# A nanobody against a bacterial Rieske iron-sulfur subunit

The target is the Rieske iron-sulfur subunit of a bacterial cytochrome bc1 complex: MDTFLDEIRVFIQRKGNGYRAMSAVCTHLGCTVNPDEKAGEGFRCPCHGSVFDEDGRVLEGPAPAPLPCYAVSLARDGRLVVDRDRTVTADRYLMLDTASTDAEGEPA

The starting binder is a 118-residue nanobody: QVQLVESGGGLVQAGGSLRLSCAASRSDYTFLYMGWYRQAPGKQRELVADISLGGSTIYADSVKGRFTIARDNAKNTAYLQMNSLKPEDTAVYYCNALALGRVLLLLWGQGTQVTVSS

This is the structural model for those sequences.
Amino acid sequence: MDTFLDEIRVFIQRKGNGYRAMSAVCTHLGCTVNPDEKAGEGFRCPCHGSVFDEDGRVLEGPAPAPLPCYAVSLARDGRLVVDRDRTVTADRYLMLDTASTDAEGEPA
Amino acid sequence: QVQLVESGGGLVQAGGSLRLSCAASRSDYTFLYMGWYRQAPGKQRELVADISLGGSTIYADSVKGRFTIARDNAKNTAYLQMNSLKPEDTAVYYCNALALGRVLLLLWGQGTQVTVSS
């Protein structure tokens, strides 16, 4: 389940109890990728036809590398913060399934 | 200050229905995700249902086919229709939302008690 933040070209993805931030910037030449119904929950670059799966792995070129994921954390005041200077693996989600005060699934 | 206002909880007999509502206190935020978690005594809080701004939904396996989440984007309100209620659905239900204003803000309601008696 994806929501696009246009200003910073990031998808905020909801999976189970977690949030993940994935770059929407194609690793080929930097076009903005879009959700692609034919790739299921994946993405397609409109410029040269690269296809990515839901985890950002390349399914079809010419993109040479996966879409990166960024660190996501929860600040004390309730802000959900995406750090575009800190890349994390695609299996790193901010999890919301702890007690009434949420704890991060990843270190900040 | 944006807040989530929950309503619709209460006591119901097994097999009954309830409808929970969660309304945002301000309309100047875009609510990317709205949904519910629940927590029964002695158990971890668990996701019940979530709905994106575009209408995509997630449900816990234990509620699929019985619960339906919907949202009215003009009112920034989410609804959880709970049918065929079972005693094991007894819990405090917490509205949750990810809101976009100047920042991304994760919001929680205060919780509403749902009690299903046999």

The site is built mostly from strands, which carry target residues Met1, Asp2, Thr3, Leu5, Ile12, Arg14, Tyr19, Leu74, Gly78, Arg79 and Leu80. The target's Gly16 and Asn17 contribute from a loop, and its Leu96 from a helix. The surface thus mixes hydrophobic side chains, two arginines and backbone available for hydrogen bonding.

Numbering is sequential along each chain and follows no antibody scheme. All mutations are in the binder, and each trial builds on the best design so far, called the reference. Every structure and binding outcome here is computed rather than measured.

## The CDRs along the target's N-terminal strands

Trial 1 is L32M/L98R/L104A. In CDR1, Leu32 rests on the target's Thr3. In CDR3, Leu98 lies against target Tyr19 and Leu80, while Leu104 sits among target Leu5, Ile12 and Leu80. Prediction places the mutant far below the reference, with no reliable binding geometry. Adding a charge and removing hydrophobic bulk around the same patch could both be costly, but their effects cannot be separated.

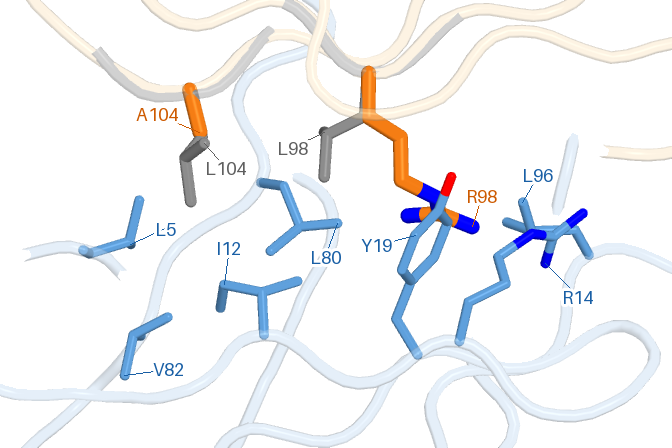
L104A and L98R laid onto the earlier pose near target Leu5, Ile12, Tyr19 and Leu80, with old side chains gray, new ones orange and target residues blue. The close-ups each come from a single predicted structure, whose polar contacts are dashed; the text follows the consensus of the predictions, so the two can differ.

Trial 2 is F31Y/Y33F/L53I. The binder's Phe31 and Leu53 make no lasting contact, but its Tyr33 lies against target Met1, Thr3, Arg14 and Tyr19, hydrogen-bonding to Thr3 and to the backbone of Met1, Thr3 and Ile12. The mutant is expected to bind much less avidly than the reference. It cannot be placed with confidence, so the missing hydroxyl at position 33 is only a suspect.

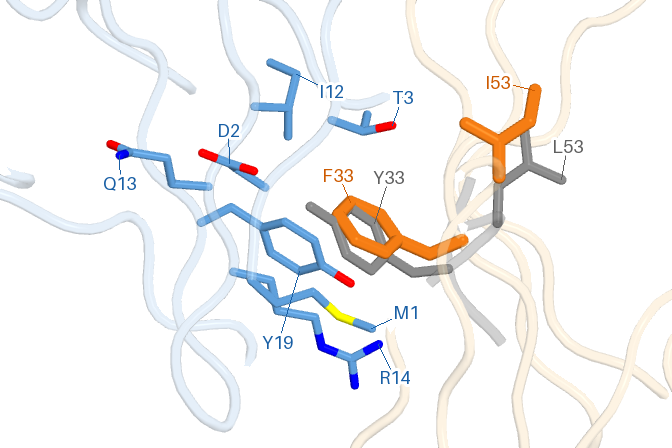
Y33F and L53I, shown with target Met1, Thr3, Ile12, Arg14 and Tyr19.

Trial 3, S56F/L100V, alters Ser56 in CDR2, which touches target Met1, and Leu100 in CDR3, which grazes target Leu5. Predicted binding is greatly diminished, and no convincing complex emerges. A phenyl ring may be too bulky beside Met1, although the valine could also contribute.

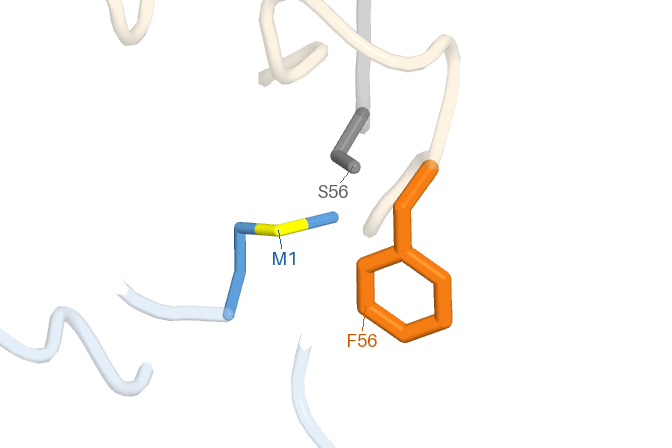
S56F beside target Met1.

Trial 4, Y33F/L105A, again removes the hydroxyl from the hydrogen-bonded Tyr33, and shortens Leu105, which leans on target Gly78. The pair is classed as strongly affinity-reducing in the prediction. There is no dependable structure to show which loss matters more.

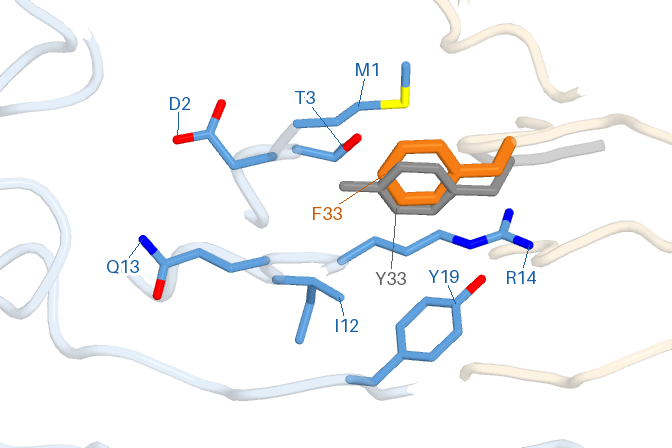
Y33F among target Met1, Thr3, Ile12 and Arg14.

Trial 5, Y33V/N96S, replaces the whole ring that covers target Met1, Thr3, Arg14 and Tyr19. It also trims the binder's Asn96, which only brushes target Arg14, Tyr19 and Leu96. With these mutations the modelled interaction is severely undermined, and the binder's placement becomes uncertain. A short, β-branched valine plausibly cannot reach the surface that tyrosine covers.

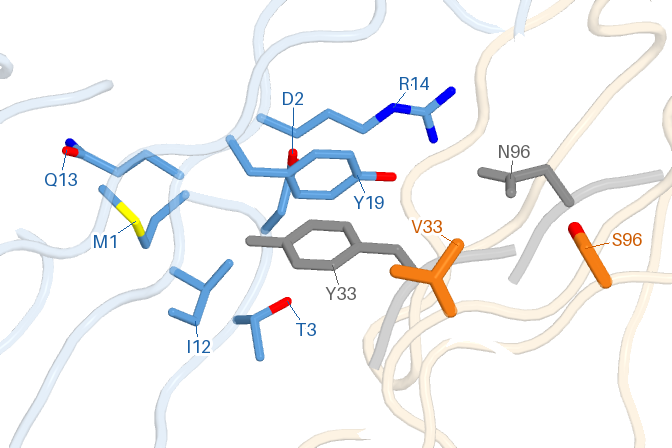
Y33V and N96S with target Met1, Thr3, Arg14 and Tyr19.

Trial 6, L32G/S52M, changes Leu32, which contacts target Thr3, and Ser52, which contacts target Met1. The calculation puts it well below the reference and yields no trustworthy pose. Glycine may loosen CDR1, or methionine may crowd the target's N-terminus.

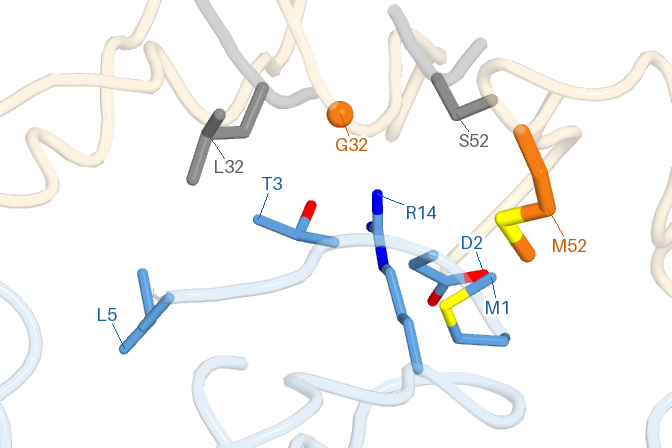
S52M and L32G near target Met1, Thr3 and Leu5.

Trial 7, Y33F/L104I, combines removal of the Tyr33 hydroxyl with a reshaping of Leu104, the residue lodged among target Leu5, Ile12 and Leu80. This mutant is predicted to bind about as well as the reference, and is not carried forward.

Phe33 loses the hydrogen bonds but lies against target Met1, Asp2, Thr3, Ile12, Arg14 and Tyr19. Ile104 keeps its packing and backbone hydrogen bond with target Leu80 while letting go of Leu5 and Ile12. The binder's Leu32 now reaches target Leu5, and its Leu105 leaves target Gly78. The hydroxyl appears dispensable in this setting, so Y33F cannot simply be blamed for trials 2 and 4.

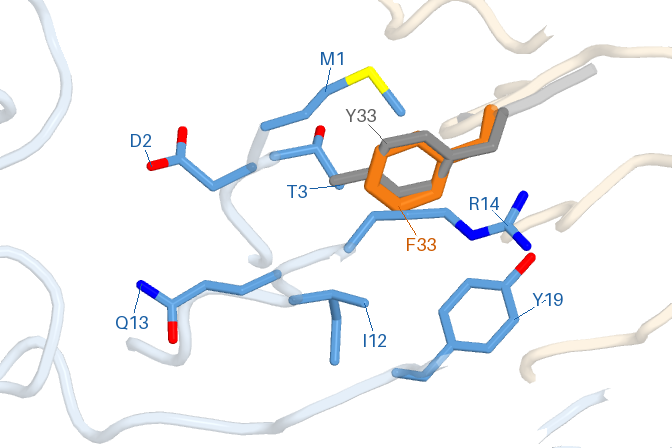
Y33F with target Met1, Asp2, Thr3, Ile12, Arg14 and Tyr19.

## Around the target's Arg14 and Arg79

Trial 8, S56G/V103F, removes the serine side chain next to target Met1 and enlarges Val103, which rests on target Arg79. Computed binding falls sharply, with no well-defined complex. Extra flexibility in CDR2 or an awkward ring beside Arg79 might be responsible.

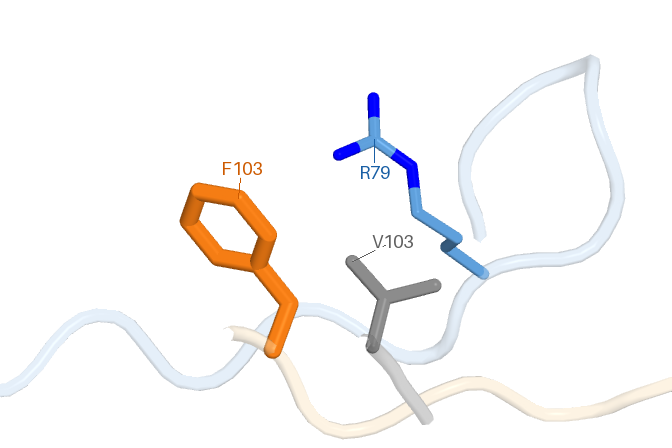
V103F beside target Arg79.

Trial 9 is Y33L/I51M/R102G. Of the three original residues, only Tyr33 engages the target steadily, through its ring and its hydrogen bonds to target Met1, Thr3 and Ile12. The prediction classes the set as affinity-enhancing, and all three mutations enter the reference.

Leu33 retains contact with target Met1, Thr3 and Arg14, while Met51 skims Met1 and Gly102 has no regular partner. In the binder's framework, Tyr37 switches its hydrogen bond from target Arg14 to the Gly16 backbone and parts from target Leu96. The binder's Arg45 backbone now bonds to target Asn17, its Asn96 bonds to target Arg14, and its Leu98 leaves target Tyr19. A leucine at position 33 may let this face settle differently, though no variant isolates it.

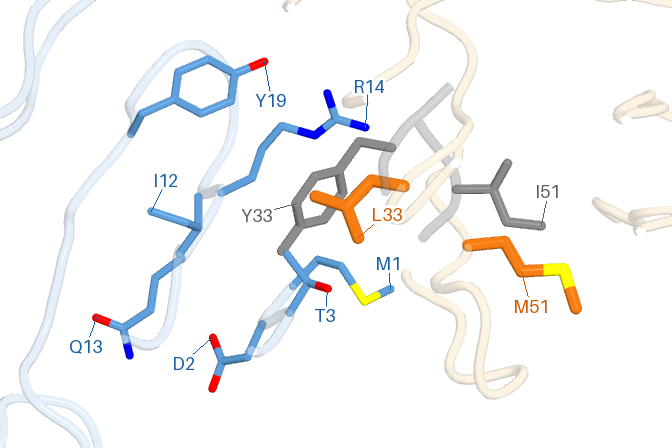
Y33L and I51M with target Met1, Thr3, Arg14 and Tyr19.

Trial 10 is L104I/L105Y. In the new reference, Leu104 still meets target Leu5, Ile12 and Leu80, and Leu105 lies along target Arg79. The two mutations badly weaken the predicted interaction, leaving no credible pose. Because isoleucine is tolerated in trial 7, tyrosine is the likelier cause, although the surrounding sequence differs.

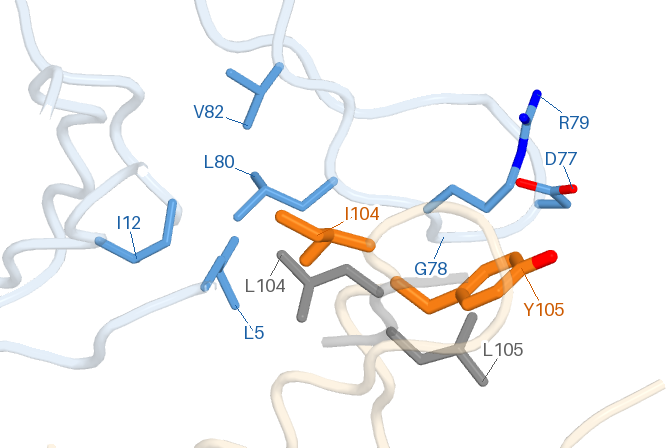
L104I and L105Y near target Leu5, Ile12, Gly78, Arg79 and Leu80.

Trial 11, T57N/V103E, changes Thr57 in CDR2, at the fringe of target Met1, and Val103, against target Arg79. Prediction ranks it above the reference, and both mutations are kept. Asn57 remains marginal, and Glu103 lies against Arg79 as valine did. An acid beside an arginine is plausibly favorable, but this model shows no salt bridge, so the contacts alone do not explain the gain.

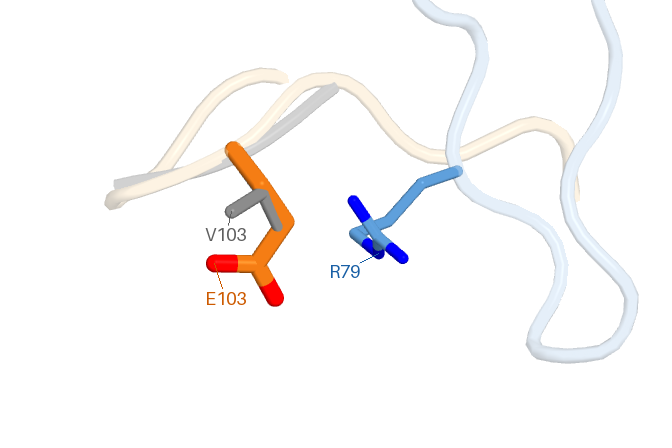
V103E beside target Arg79.

## CDR3 and the target's Gly78 to Leu80 strand

Trial 12, F31Y/L105S, adds a hydroxyl to Phe31, which has no stable target contact, and replaces the leucine lying on target Arg79. The mutant is expected to bind more avidly, and it becomes the reference. Tyr31 still has no steady partner, and Ser105 only skirts target Gly78, Arg79 and Leu80. In this design the binder's Glu103 forms a salt bridge with Arg79. A small polar neighbor may give that pair room, though Tyr31 could also help indirectly.

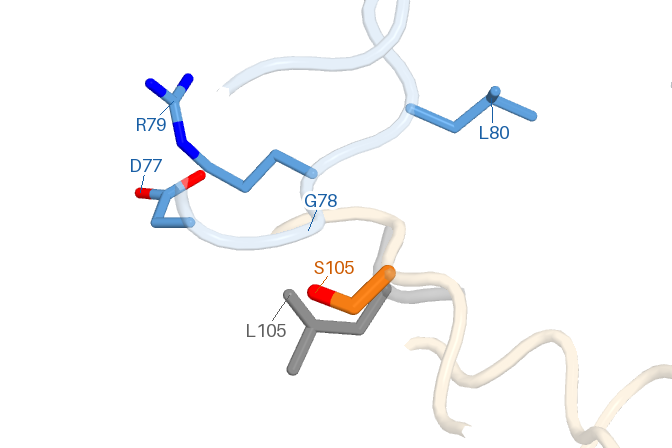
L105S alongside target Asp77, Gly78, Arg79 and Leu80.

Trial 13, L98Y/S105Y, puts tyrosines in place of Leu98, now resting on target Ile12, and Ser105, at the edge of the target's Gly78 to Leu80 strand. Predicted binding is much diminished, and the complex is poorly defined. Either ring may be too large, and the outcome agrees with trial 10 in casting doubt on tyrosine at 105.

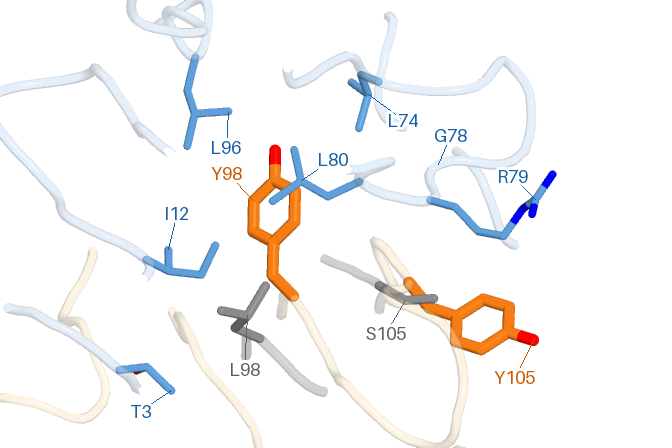
L98Y and S105Y with target Ile12, Gly78, Arg79 and Leu80.

Trial 14, L33F/E103S, enlarges the leucine touching target Met1, Thr3 and Arg14, and removes the glutamate paired with target Arg79. It is computed to be strongly affinity-reducing, with no reliable placement. Losing the salt bridge is a reasonable explanation, though Phe33 may also fit this reference less well than it fits in trial 7.

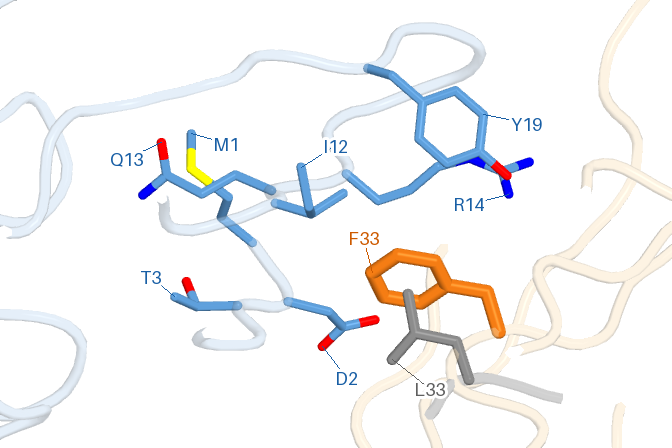
L33F among target Met1, Thr3, Arg14 and Tyr19.

Trial 15, L33Y/L104F, restores the original tyrosine beside target Met1, Thr3 and Arg14, and replaces the leucine nestled among target Leu5, Ile12 and Leu80. The modelled interaction is heavily undermined, and no clear pose survives. Since the starting design accommodates Tyr33, suspicion falls more on Phe104, whose rigid ring may overfill the patch.

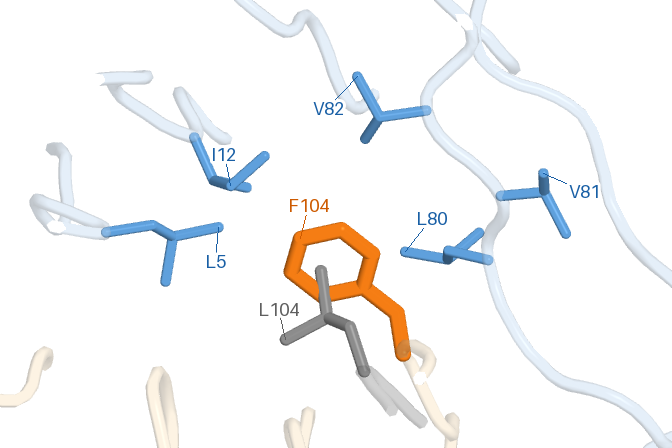
L104F near target Leu5, Ile12, Leu80 and Val82.

Trial 16, L104F/L106D, makes the same change at 104 and also replaces Leu106. That leucine lies against target Tyr19, Leu74 and Leu96, and its backbone hydrogen-bonds to that of target Gly78. The prediction sets this mutant far beneath the reference and cannot place it securely. Burying a carboxylate on a largely hydrophobic surface is probably costly, on top of any crowding from Phe104.

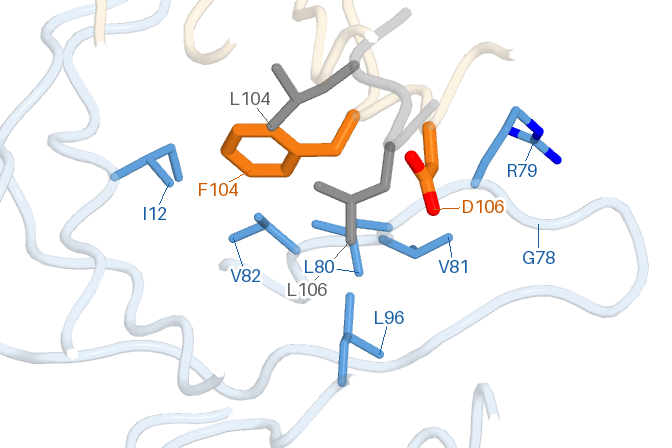
L104F and L106D with target Ile12, Gly78, Leu80 and Leu96.

## The flanks of the CDR3 contact

Trial 17 is N96E/E103Q/S105I. The binder's Asn96 hydrogen-bonds to target Arg14, its Glu103 pairs with target Arg79, and its Ser105 lightly touches the Gly78 to Leu80 strand. The mutant is predicted to bind far less avidly than the reference.

Here a complex is obtained, in a shifted pose. Glu96 forms a salt bridge with target Arg14 and a hydrogen bond with target Tyr19. Gln103 stays against target Arg79, with a hydrogen bond replacing the salt bridge, and Ile105 remains peripheral. The binder's Tyr37 returns from target Gly16 to Arg14, and its Leu98 moves from target Ile12 to Leu80. The new polar contacts look attractive, but apparently do not repay the cost of the other changes.

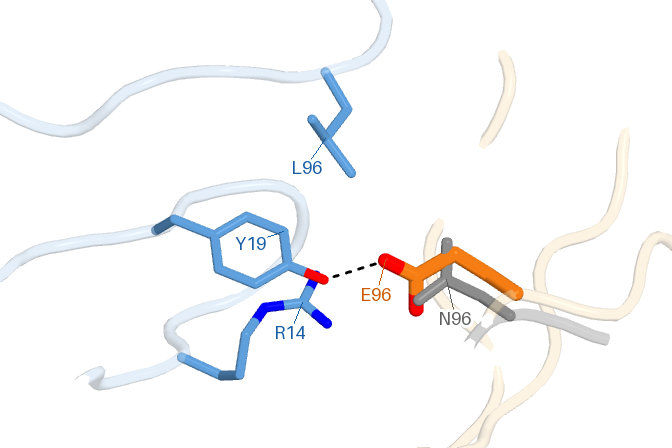
N96E with target Arg14, Tyr19 and Leu96.

Trial 18, N57T/S105L, reverts two lightly engaged residues, Asn57 near target Met1 and Ser105 near target Gly78 to Leu80. Computed binding drops steeply. Thr57 is still marginal and Leu105 regains its contact with target Arg79. Farther away, the binder's Tyr37 and Leu47 lose target Gly16, and its Asn96 loses the hydrogen bond to target Arg14. Asn57, Ser105 or both therefore seem to matter, perhaps by influencing how the whole binder sits.

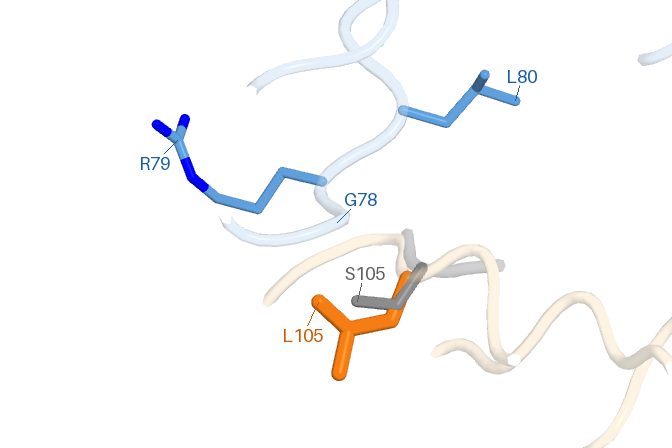
S105L alongside target Gly78, Arg79 and Leu80.

Trial 19, E103Q/L106G, neutralizes the partner of target Arg79 and removes the side chain covering target Tyr19, Leu74 and Leu96. The prediction marks it as strongly affinity-reducing and offers no dependable complex. The likely costs are a lost charge pair, an uncovered hydrophobic surface and a looser backbone opposite target Gly78, in unknown proportions.

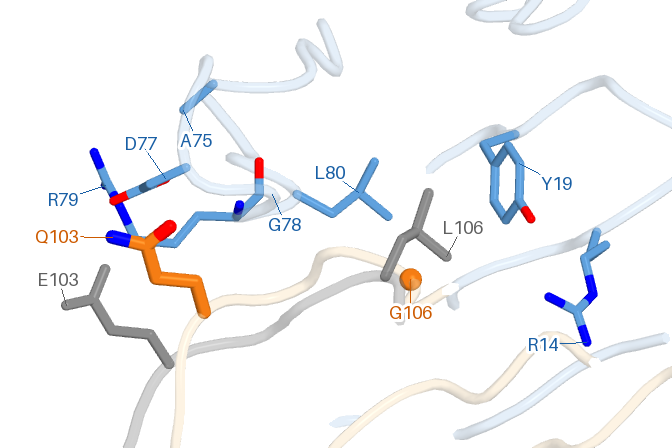
L106G and E103Q laid onto the earlier pose near target Tyr19, Gly78, Arg79 and Leu80.

## The interface as a whole

The best design is the one from trial 12, carrying F31Y/Y33L/I51M/T57N/R102G/V103E/L105S. It is predicted to be far better than the starting nanobody, and its interface is modelled with moderate confidence.

Its sequence is: QVQLVESGGGLVQAGGSLRLSCAASRSDYTYLLMGWYRQAPGKQRELVADMSLGGSNIYADSVKGRFTIARDNAKNTAYLQMNSLKPEDTAVYYCNALALGGELSLLWGQGTQVTVSS

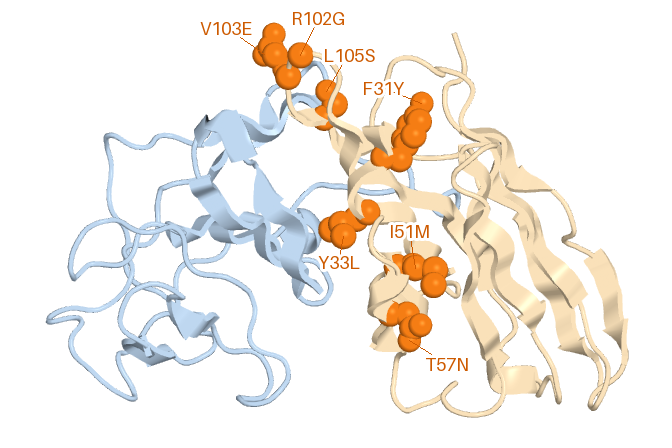
The whole final complex, with the target pale blue, the binder pale orange and side chains that differ from the start as orange spheres.

Every trial changes several residues, so preferences at single positions are inferences. The predictions favor a CDR3 that pairs with the target backbone at Gly78 and Leu80 and is anchored by leucines. Leu104 covers target Leu5, Ile12 and Leu80, Leu106 covers target Tyr19, Leu74 and Leu96, and Leu98 adds contact with target Ile12. Beside these anchors, they favor glutamate at 103, facing target Arg79, and a small polar serine at 105.

Across the rest of the site, the favored design has a medium-sized hydrophobic leucine at 33 against target Met1, Thr3 and Arg14, with Leu32 also on Thr3. Its Ser56 and Ile58 meet target Met1, with Asn57 nearby. Its Asp50 and Asn96 hold target Arg14 through a salt bridge and a hydrogen bond, while framework Tyr37, Arg45 and Leu47 engage the target's Gly16 and Asn17.

The predictions disfavor combinations that put aromatic rings at binder positions 98 or 103 to 105, shrink or charge the CDR3 leucine anchors, remove the acid at 103, or replace the small serines at 52 and 56. They also give no assurance that an added contact helps, since designs that gain one locally can fare much worse when the rest of the interface changes with it.